# Side-chain requirements of a minibinder against a dinitrogenase cofactor biosynthesis domain

The target is a dinitrogenase iron-molybdenum cofactor biosynthesis domain-containing protein from an unclassified member of the Planctomycetota. The sequence used may represent one domain of it.

Target sequence: MNPNDGRRRIALPLTGGRLAEHFGRCEQFVIYQTDPERGSVGPCEMVAAPPHQPGMLPGWLAEKGVDVIIARGMGPRAVREFESRGIEVVVGATDDHANTIILSYLSGDLASGGNVCDH

Starting binder, a helical protein of 94 residues: SLKDMLNEILSYAKKLKKVISKENAKILQEIIEDIEKAVKEGDMKKAKDYIFSLLDFLFEIKFEAQMLEEKDKKVYKKLVKMAEDFLDEYKRQN

Computed backbone of the complex, before any changes:
């Protein structure tokens, strides 16, 4: 499947209702249904992060059909685990609000590749 | 200096490795080795990435850390703090 042509489920890790500063701090995920071709955001769902051990979350999110995870900061070990399950990883989001981040991502305004500490 | 901070992080990470499960100790050892290589090469950008890996790992083992003896819990908590401080200092400098 071409990831740019289909509907995508996009997850963002949250702490206290805002984007988690580090992927590992997340308490919940918000998962958006999106249409990348139209740049539109459909319904979202909020799911609690399970108690977890190293490596568990990428498989768990893959089972939920997540195609993309957008985070403020994530270590390269976690990135590899997500990618090995076919989940695209975007790091370096600077906004705290998931709605703003998802819209920026879909419009192409959200740069990928850097952790927040890289200004 | 960022390098001094990393050496202190490495010292605490090695202490923590000795008191956690064998499976988790293997993961931590790999992260330690990554950080050591970055320090040796003077590559602070890679070091910052590996500190993110360290924090991801530390939060993933939170429940095991809660079951440690109090002296070892202090090592865990200090290591989390030092890793976060490193990222803040890296950001301030870059």
């Amino acid at each position: 499947m071409n990831p740019n042509d289909g509907r995508r489920r996009i997850a963002l890790p949250l702490t206290g209702g805002r984007l988690a500063e580090h992927f590992g701090r997340c308490e919940q995920f918000v998962i958006y249904q999106t249409d990348p071709e139209r740049g539109s955001v459909g319904p979202c769902e909020m799911v609690a992060a399970p108690p977890h051990q190293p490596g568990m979350l990428p498989g768990w999110l893959a089972e939920k059909g997540v195609d993309v995870i957008i985070a403020r900061g994530m270590g390269p070990r976690a990135v590899r685990e997500f990618e090995s399950r076919g989940i695209e990883v975007v790091v370096g989001a600077t906004d705290d609000h998931a709605n703003t981040i998802i819209l920026s991502y879909l419009s192409g305004d959200l740069a990928s590749g850097g952790n927040v500490c890289d200004h | 200096s960022l390098k001094d901070m990393l050496n202190e992080i490495l010292s605490y990470a090695k202490k923590l490795k000795k008191v956690i499960s064998k499976e988790n100790a293997k993961i931590l050892q790999e992260i330690i080795e990554d950080i050591e290589k970055a320090v040796k090469e003077g590559d602070m950008k890679k070091a910052k990435d590996y500190i993110f890996s360290l924090l991801d790992f530390l939060f993933e083992i939170k429940f095991e850390a809660q079951m440690l003896e109090e002296k070892d819990k202090k090592v865990y908590k200090k290591l989390v703090k030092m890793a976060e401080d490193f990222l803040d200092e890296y950001k301030r400098q870059n």

The site on the target comprises a loop from Glu21 to Arg25, a helical patch around Pro54, and a loop from Arg72 to Gly75 that leads into a helix beginning at Pro76. The binder meets it mainly with its third helix, flanked by the second and fourth.

All structures and binding outcomes here are computer predictions, not measurements. Each design is made from, and compared with, the best one so far, called the working design.

## 1. Phenylalanine 59 to lysine and leucine 87 to tyrosine

Phe59, on the binder's third helix, rests against the target's His22, Gly24 and Arg25, while Leu87, on the fourth, has no stable contact with the target. Predicted binding is greatly reduced, and the starting binder remains the working design.

The model cannot place this variant reliably. A lysine near the target's Arg25 may add repulsion while giving up aromatic contact, but the tyrosine could also be responsible.

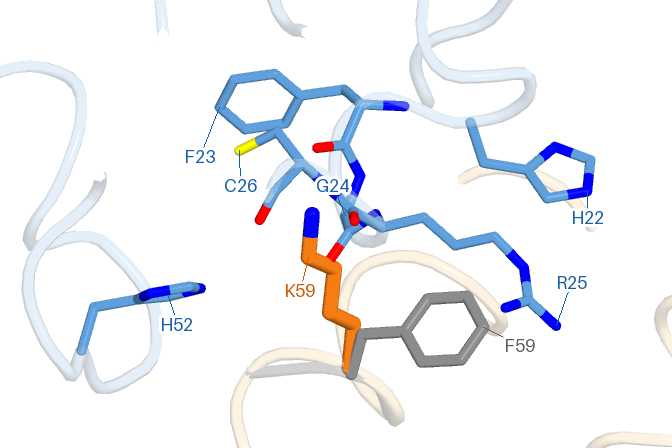
Phenylalanine 59 to lysine, overlaid on the earlier pose near the target's His22, Gly24 and Arg25, with the old side chain gray, the new one orange and target residues blue. Dashes in these pictures mark polar contacts in a single prediction; the text goes by what most predictions agree on, which may be fewer bonds.

## 2. Serine 53 to aspartate and leucine 87 to serine

The binder's Ser53, on the third helix, touches the target's Arg77, and Leu87 makes no lasting contact. The pair comes out ahead in the prediction, and both mutations enter the working design.

Asp53 lies against the target's Gly75, Pro76 and Arg77 and hydrogen-bonds to the Arg77 backbone. The binder's Tyr50 loses the target's Pro76, and Phe52 loses Asn115. The first turn of a helix exposes backbone NH groups that suit a short, negative side chain, so helix capping plausibly explains the gain. Ser87 stays out of contact, although its contribution is not isolated.

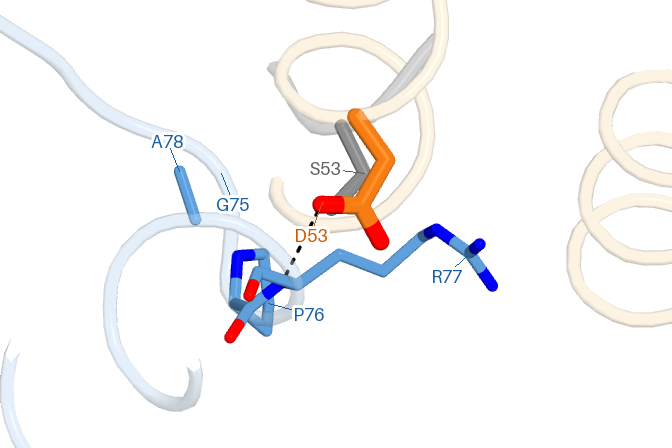
Serine 53 to aspartate, with target residues Gly75 to Ala78.

## 3. Phenylalanine 52 to tryptophan and aspartate 53 to isoleucine

The binder's Phe52 contacts the target's His22, Gly73 and Met74, and its neighbor Asp53 bonds to the Arg77 backbone. The calculation strongly disfavors this design, and neither mutation is kept.

No dependable binding geometry emerges. Isoleucine's side chain cannot accept a hydrogen bond, and tryptophan may crowd the loops; either could account for the loss.

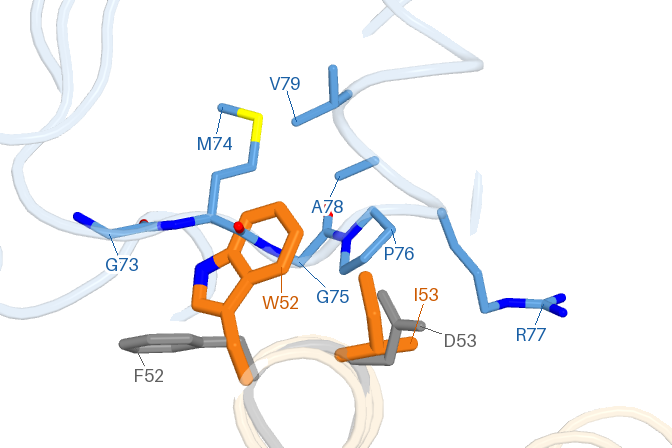
Phenylalanine 52 to tryptophan and aspartate 53 to isoleucine, overlaid on the earlier pose beside target residues Gly73 to Val79.

## 4. Phenylalanine 59 to methionine

In the working design, Phe59 lies against the target's Gly24 and Arg25. With methionine, the binder is predicted to bind more weakly, so phenylalanine stays.

Met59 reaches the same residues. The binder's Asp56 gains contact with the target's Phe23 but loses a hydrogen bond to the Gly24 backbone, and Asp53 loses Pro76. A flat, rigid ring probably covers the glycine and arginine better than a flexible chain.

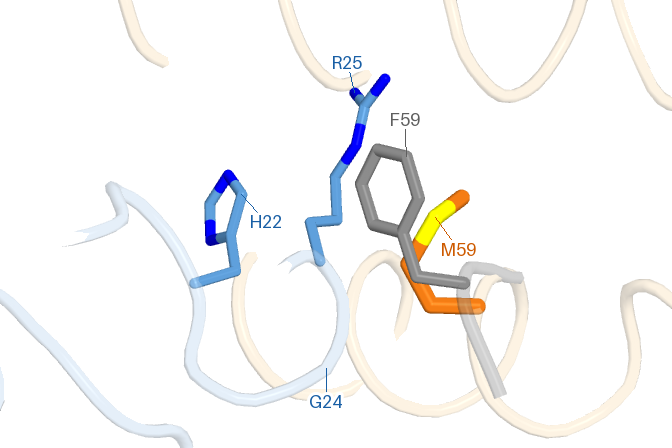
Phenylalanine 59 to methionine, with the target's His22, Gly24 and Arg25.

## 5. Aspartate 53 to tyrosine and glutamate 84 to aspartate

The binder's Asp53 sits against the target's Gly75 to Arg77, and Glu84, on the fourth helix, forms a salt bridge with Arg25. This variant falls far behind in the prediction and is dropped.

Its position on the target is uncertain. Tyrosine is probably too bulky to cap the helix, and the shorter Asp84 may fall short of the arginine, but the effects cannot be separated.

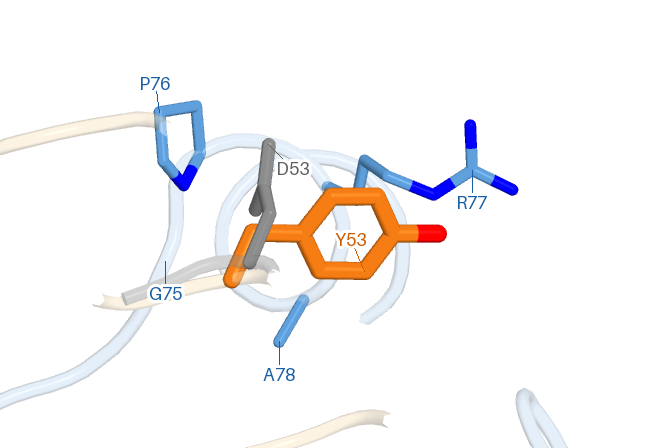
Aspartate 53 to tyrosine, overlaid on the earlier pose next to target residues Gly75 to Ala78.

## 6. Aspartate 53 to asparagine and leucine 55 to phenylalanine

On the binder's third helix, Asp53 bonds to the target's Arg77 backbone and Leu55 touches His22. The design is predicted to bind much worse, and the working design stands.

The model offers no trustworthy arrangement of the complex. Asparagine keeps the shape of aspartate without its charge, which suggests that charge matters, although crowding by Phe55 is also possible.

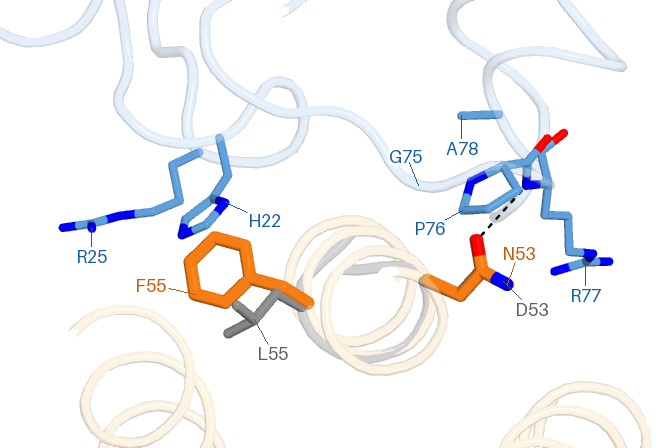
Aspartate 53 to asparagine and leucine 55 to phenylalanine, with the target's His22, Arg25 and Gly75 to Ala78.

## 7. Phenylalanine 52 to tyrosine

This mutation adds a hydroxyl to the binder ring that touches the target's His22, Gly73 and Met74. Predicted binding is essentially unchanged, and Phe52 is retained.

Tyr52 keeps the same partners. The binder's Tyr50 regains the target's Pro76, while Asp56 loses its bond to Gly24. The ring appears to do the work, with the hydroxyl merely tolerated.

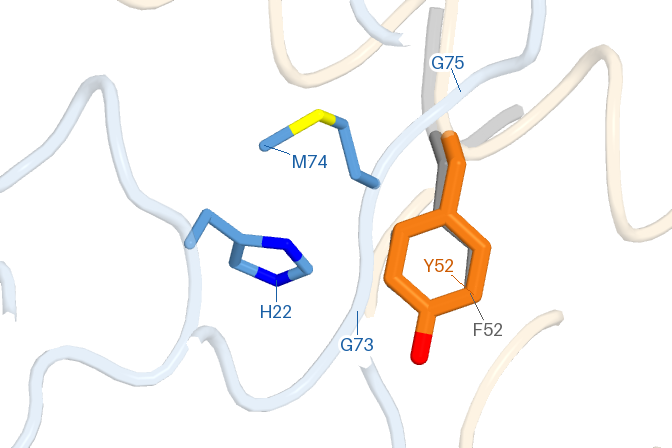
Phenylalanine 52 to tyrosine, with the target's His22 and Gly73 to Gly75.

## 8. Aspartate 56 to tryptophan

The binder's Asp56, in the middle of the third helix, hydrogen-bonds to the backbone of the target's Gly24 and Gly75. The calculation favors the mutation, and Trp56 joins the working design.

The indole nestles among the target's Phe23, Leu57, Pro58, Ala78, Glu81 and Phe82. Burying a large ring in this mostly nonpolar pocket probably outweighs the lost hydrogen bonds. Elsewhere, the binder's Tyr50 meets the target's Pro76, Glu84 hydrogen-bonds to His22, and Lys91 forms a salt bridge with Glu21. Contacts from the binder's Asp49 to Pro76, Phe59 to Arg25 and Ile61 to Pro54 disappear.

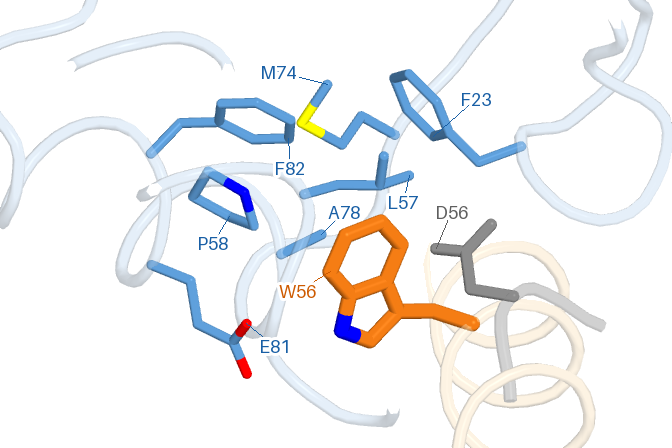
Aspartate 56 to tryptophan, with the target's Phe23, Leu57, Pro58, Ala78, Glu81 and Phe82.

## 9. Phenylalanine 52 to valine

The binder's Phe52 spans the target's His22, Gly73 and Met74. Valine reduces predicted binding and is not carried forward.

Val52 touches only Met74 and Gly75, apparently too short to bridge the two loops. The binder's Asp53 gains a bond to the target's Ala78 backbone but loses a salt bridge it has been making with Arg77, and Glu84 loses its bond to His22.

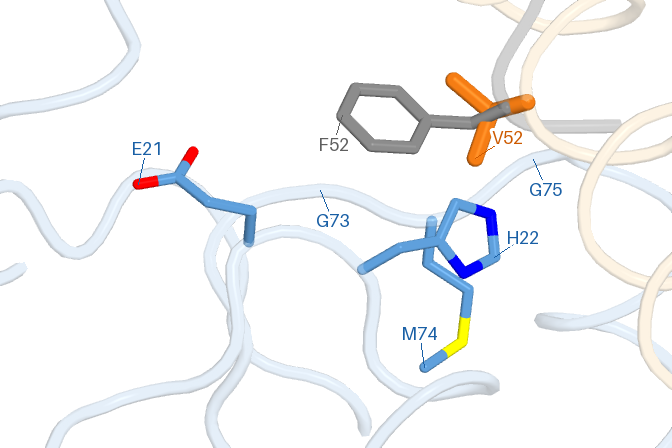
Phenylalanine 52 to valine, with the target's Glu21, His22 and Gly73 to Gly75.

## 10. Aspartate 53 to serine

This mutation restores the starting residue where Asp53 contacts the target's Gly75 to Arg77, making both a backbone hydrogen bond and a salt bridge with the arginine. The variant is predicted to bind far more weakly, so Asp53 remains.

No reliable placement is found. Because the mutation stands alone, it shows that the working design depends on the aspartate, and it supports crediting that residue in design 2. Serine's short, neutral side chain is presumably a poorer cap here.

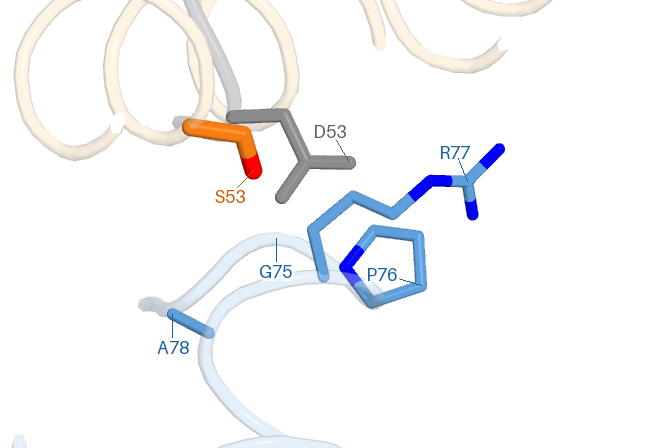
Aspartate 53 to serine, with target residues Gly75 to Ala78.

## 11. Aspartate 34 to glutamate and phenylalanine 52 to lysine

Asp34, on the binder's second helix, forms a salt bridge with the target's Arg77, and Phe52 touches His22, Gly73 and Met74. Together the mutations come out behind in the prediction, and both are discarded.

Glu34 has no persistent partner, and Lys52 keeps only Met74. Among other adjustments, the binder's Asp53 loses its salt bridge and Trp56 loses the target's Phe82. Removing the ring is a likely cause, but the lost pairing at binder position 34 may contribute.

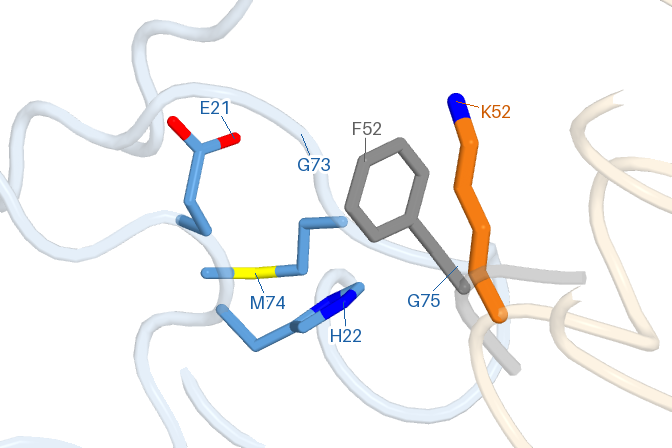
Phenylalanine 52 to lysine, with the target's Glu21, His22 and Gly73 to Gly75.

## 12. Phenylalanine 52 to isoleucine

Here a branched hydrophobic residue replaces the binder's ring against the target's His22, Gly73 and Met74. The result is predicted to bind worse, leaving the working design as it is.

Like valine, Ile52 touches only Met74 and Gly75, and the binder's Asp53 again loses its salt bridge to the target's Arg77. Hydrophobicity seems insufficient without the reach and flat face of a ring.

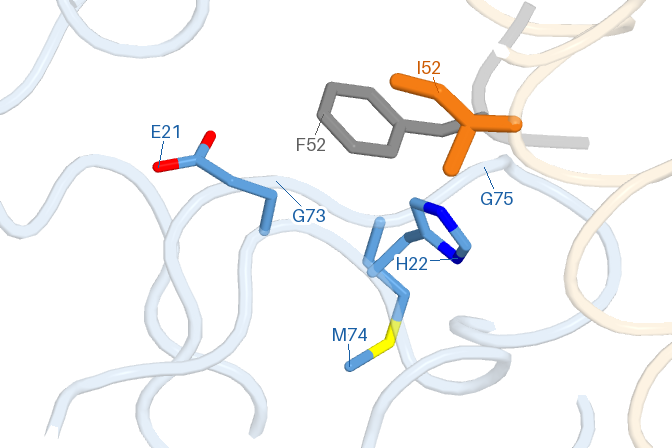
Phenylalanine 52 to isoleucine, with the target's Glu21, His22 and Gly73 to Gly75.

## 13. Glutamate 60 to methionine and phenylalanine 63 to valine

Further along the binder's third helix, Glu60 touches the target's Pro54 and lies near the like-charged Glu81, while Phe63 contacts His52. Predicted binding is improved, and both mutations pass into the working design.

The binder shifts on the target. Met60 covers Pro54 and Gly55, and Val63 makes no consistent contact. The binder's Phe52 backbone now hydrogen-bonds to the target's His22, and Asp53 bonds to the Ala78 backbone while giving up its salt bridge. Trp56 exchanges Phe82 for His22, and Glu84 loses its bond to that histidine. Relief of charge repulsion and a better nonpolar fit may explain the gain, although the smaller valine could also allow the helix to settle.

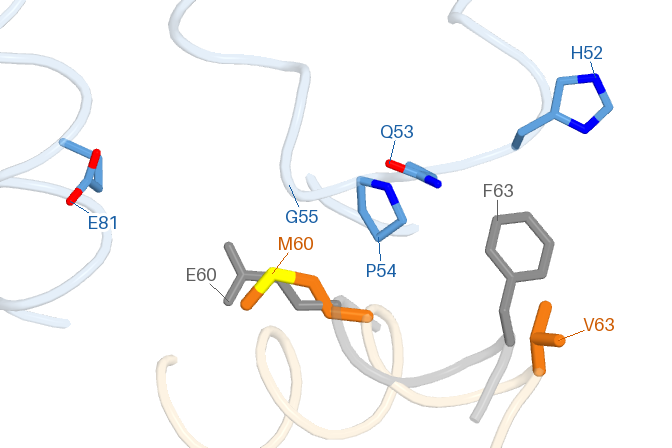
Glutamate 60 to methionine and phenylalanine 63 to valine, with the target's His52 to Gly55 and Glu81.

## 14. Phenylalanine 52 to tyrosine

In the shifted pose, the binder's Phe52 still touches the target's His22, Gly73 and Met74, and its backbone bonds to His22. Tyrosine leaves predicted binding about level and is not adopted.

The ring contacts persist, though the backbone bond does not. As in design 7, the two rings appear interchangeable.

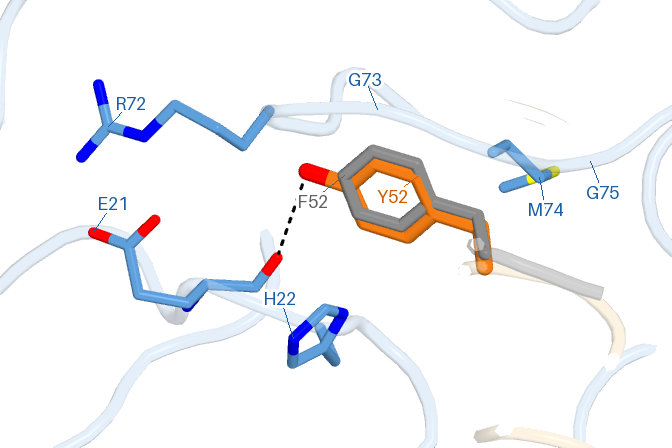
Phenylalanine 52 to tyrosine, with the target's Glu21, His22 and Arg72 to Gly75.

## 15. Methionine 60 to alanine and valine 63 to tyrosine

The binder's Met60 lies over the target's Pro54 and Gly55, whereas Val63 has no regular partner. This combination is disfavored by the calculation and set aside.

Ala60 touches the target's Gln53 and Pro54, and Tyr63 only grazes His52. The binder's Ile61 gains Pro54, but Phe52 loses its bond to His22, and Trp56 loses both that histidine and a hydrogen bond to the Pro54 backbone. A smaller residue at 60, a larger one at 63, or both may unseat the central aromatic residues.

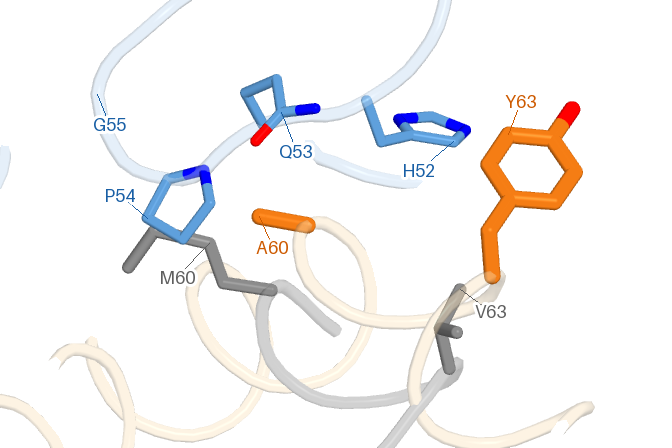
Methionine 60 to alanine and valine 63 to tyrosine, with target residues His52 to Gly55.

## 16. Phenylalanine 52 to tyrosine and aspartate 53 to glutamate

The binder's Phe52 contacts the target's His22, Gly73 and Met74, while Asp53 touches Gly75 to Arg77 and bonds to the backbone of Arg77 and Ala78. Predicted binding is sharply reduced, and neither mutation is retained.

Both new residues keep these partners, but the binder's Ile31 loses the target's Arg77 and Trp56 loses His22. Since tyrosine alone is neutral in design 14, glutamate is the likelier cause. Its extra methylene may strain the cap, though the contacts do not explain so large a loss.

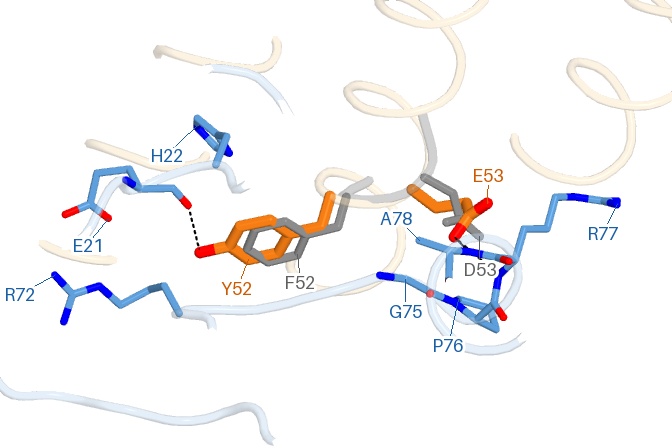
Phenylalanine 52 to tyrosine and aspartate 53 to glutamate, with the target's His22, Arg72 and Gly75 to Ala78.

## What the target asks of a binder

Design 13 is the best overall, with a confidently modelled interface and far better predicted binding than the start. It carries serine 53 to aspartate, aspartate 56 to tryptophan, glutamate 60 to methionine, phenylalanine 63 to valine and leucine 87 to serine.

Final sequence: SLKDMLNEILSYAKKLKKVISKENAKILQEIIEDIEKAVKEGDMKKAKDYIFDLLWFLFMIKVEAQMLEEKDKKVYKKLVKMAEDFSDEYKRQN

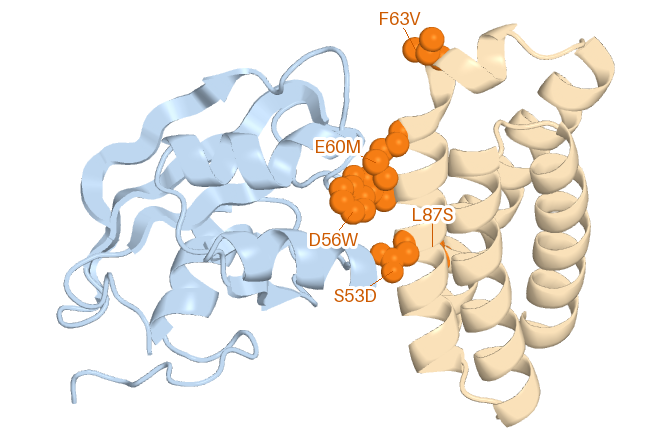
The final complex, with the target pale blue, the binder pale orange and side chains that differ from the start shown as orange spheres.

The predictions favor an interface carried by one face of the binder's third helix. Position 53 calls for aspartate, capping the target helix at Arg77 and Ala78; its backbone hydrogen bonding persists through every improvement, whereas its salt bridge appears dispensable. Position 56 favors tryptophan, in the pocket around the target's Phe23, Pro58 and Ala78. Position 52 prefers phenylalanine or tyrosine, spanning His22 and the Gly73–Met74 loop, and position 59 prefers phenylalanine against Gly24 and Arg25.

Methionine at 60, over the target's Pro54 and Gly55, is favored together with valine at 63, though the two are only tested as a pair. At the rim, the binder's Glu30 and Glu84 pair with the target's Arg77 and Arg25 in the final model, but their individual value is untested.

The calculations argue against replacing Asp53, even with a close relative, and against removing the rings at 52 and 59. More tentatively, they suggest avoiding an acidic residue near the target's Glu81 and a bulky one at binder position 63.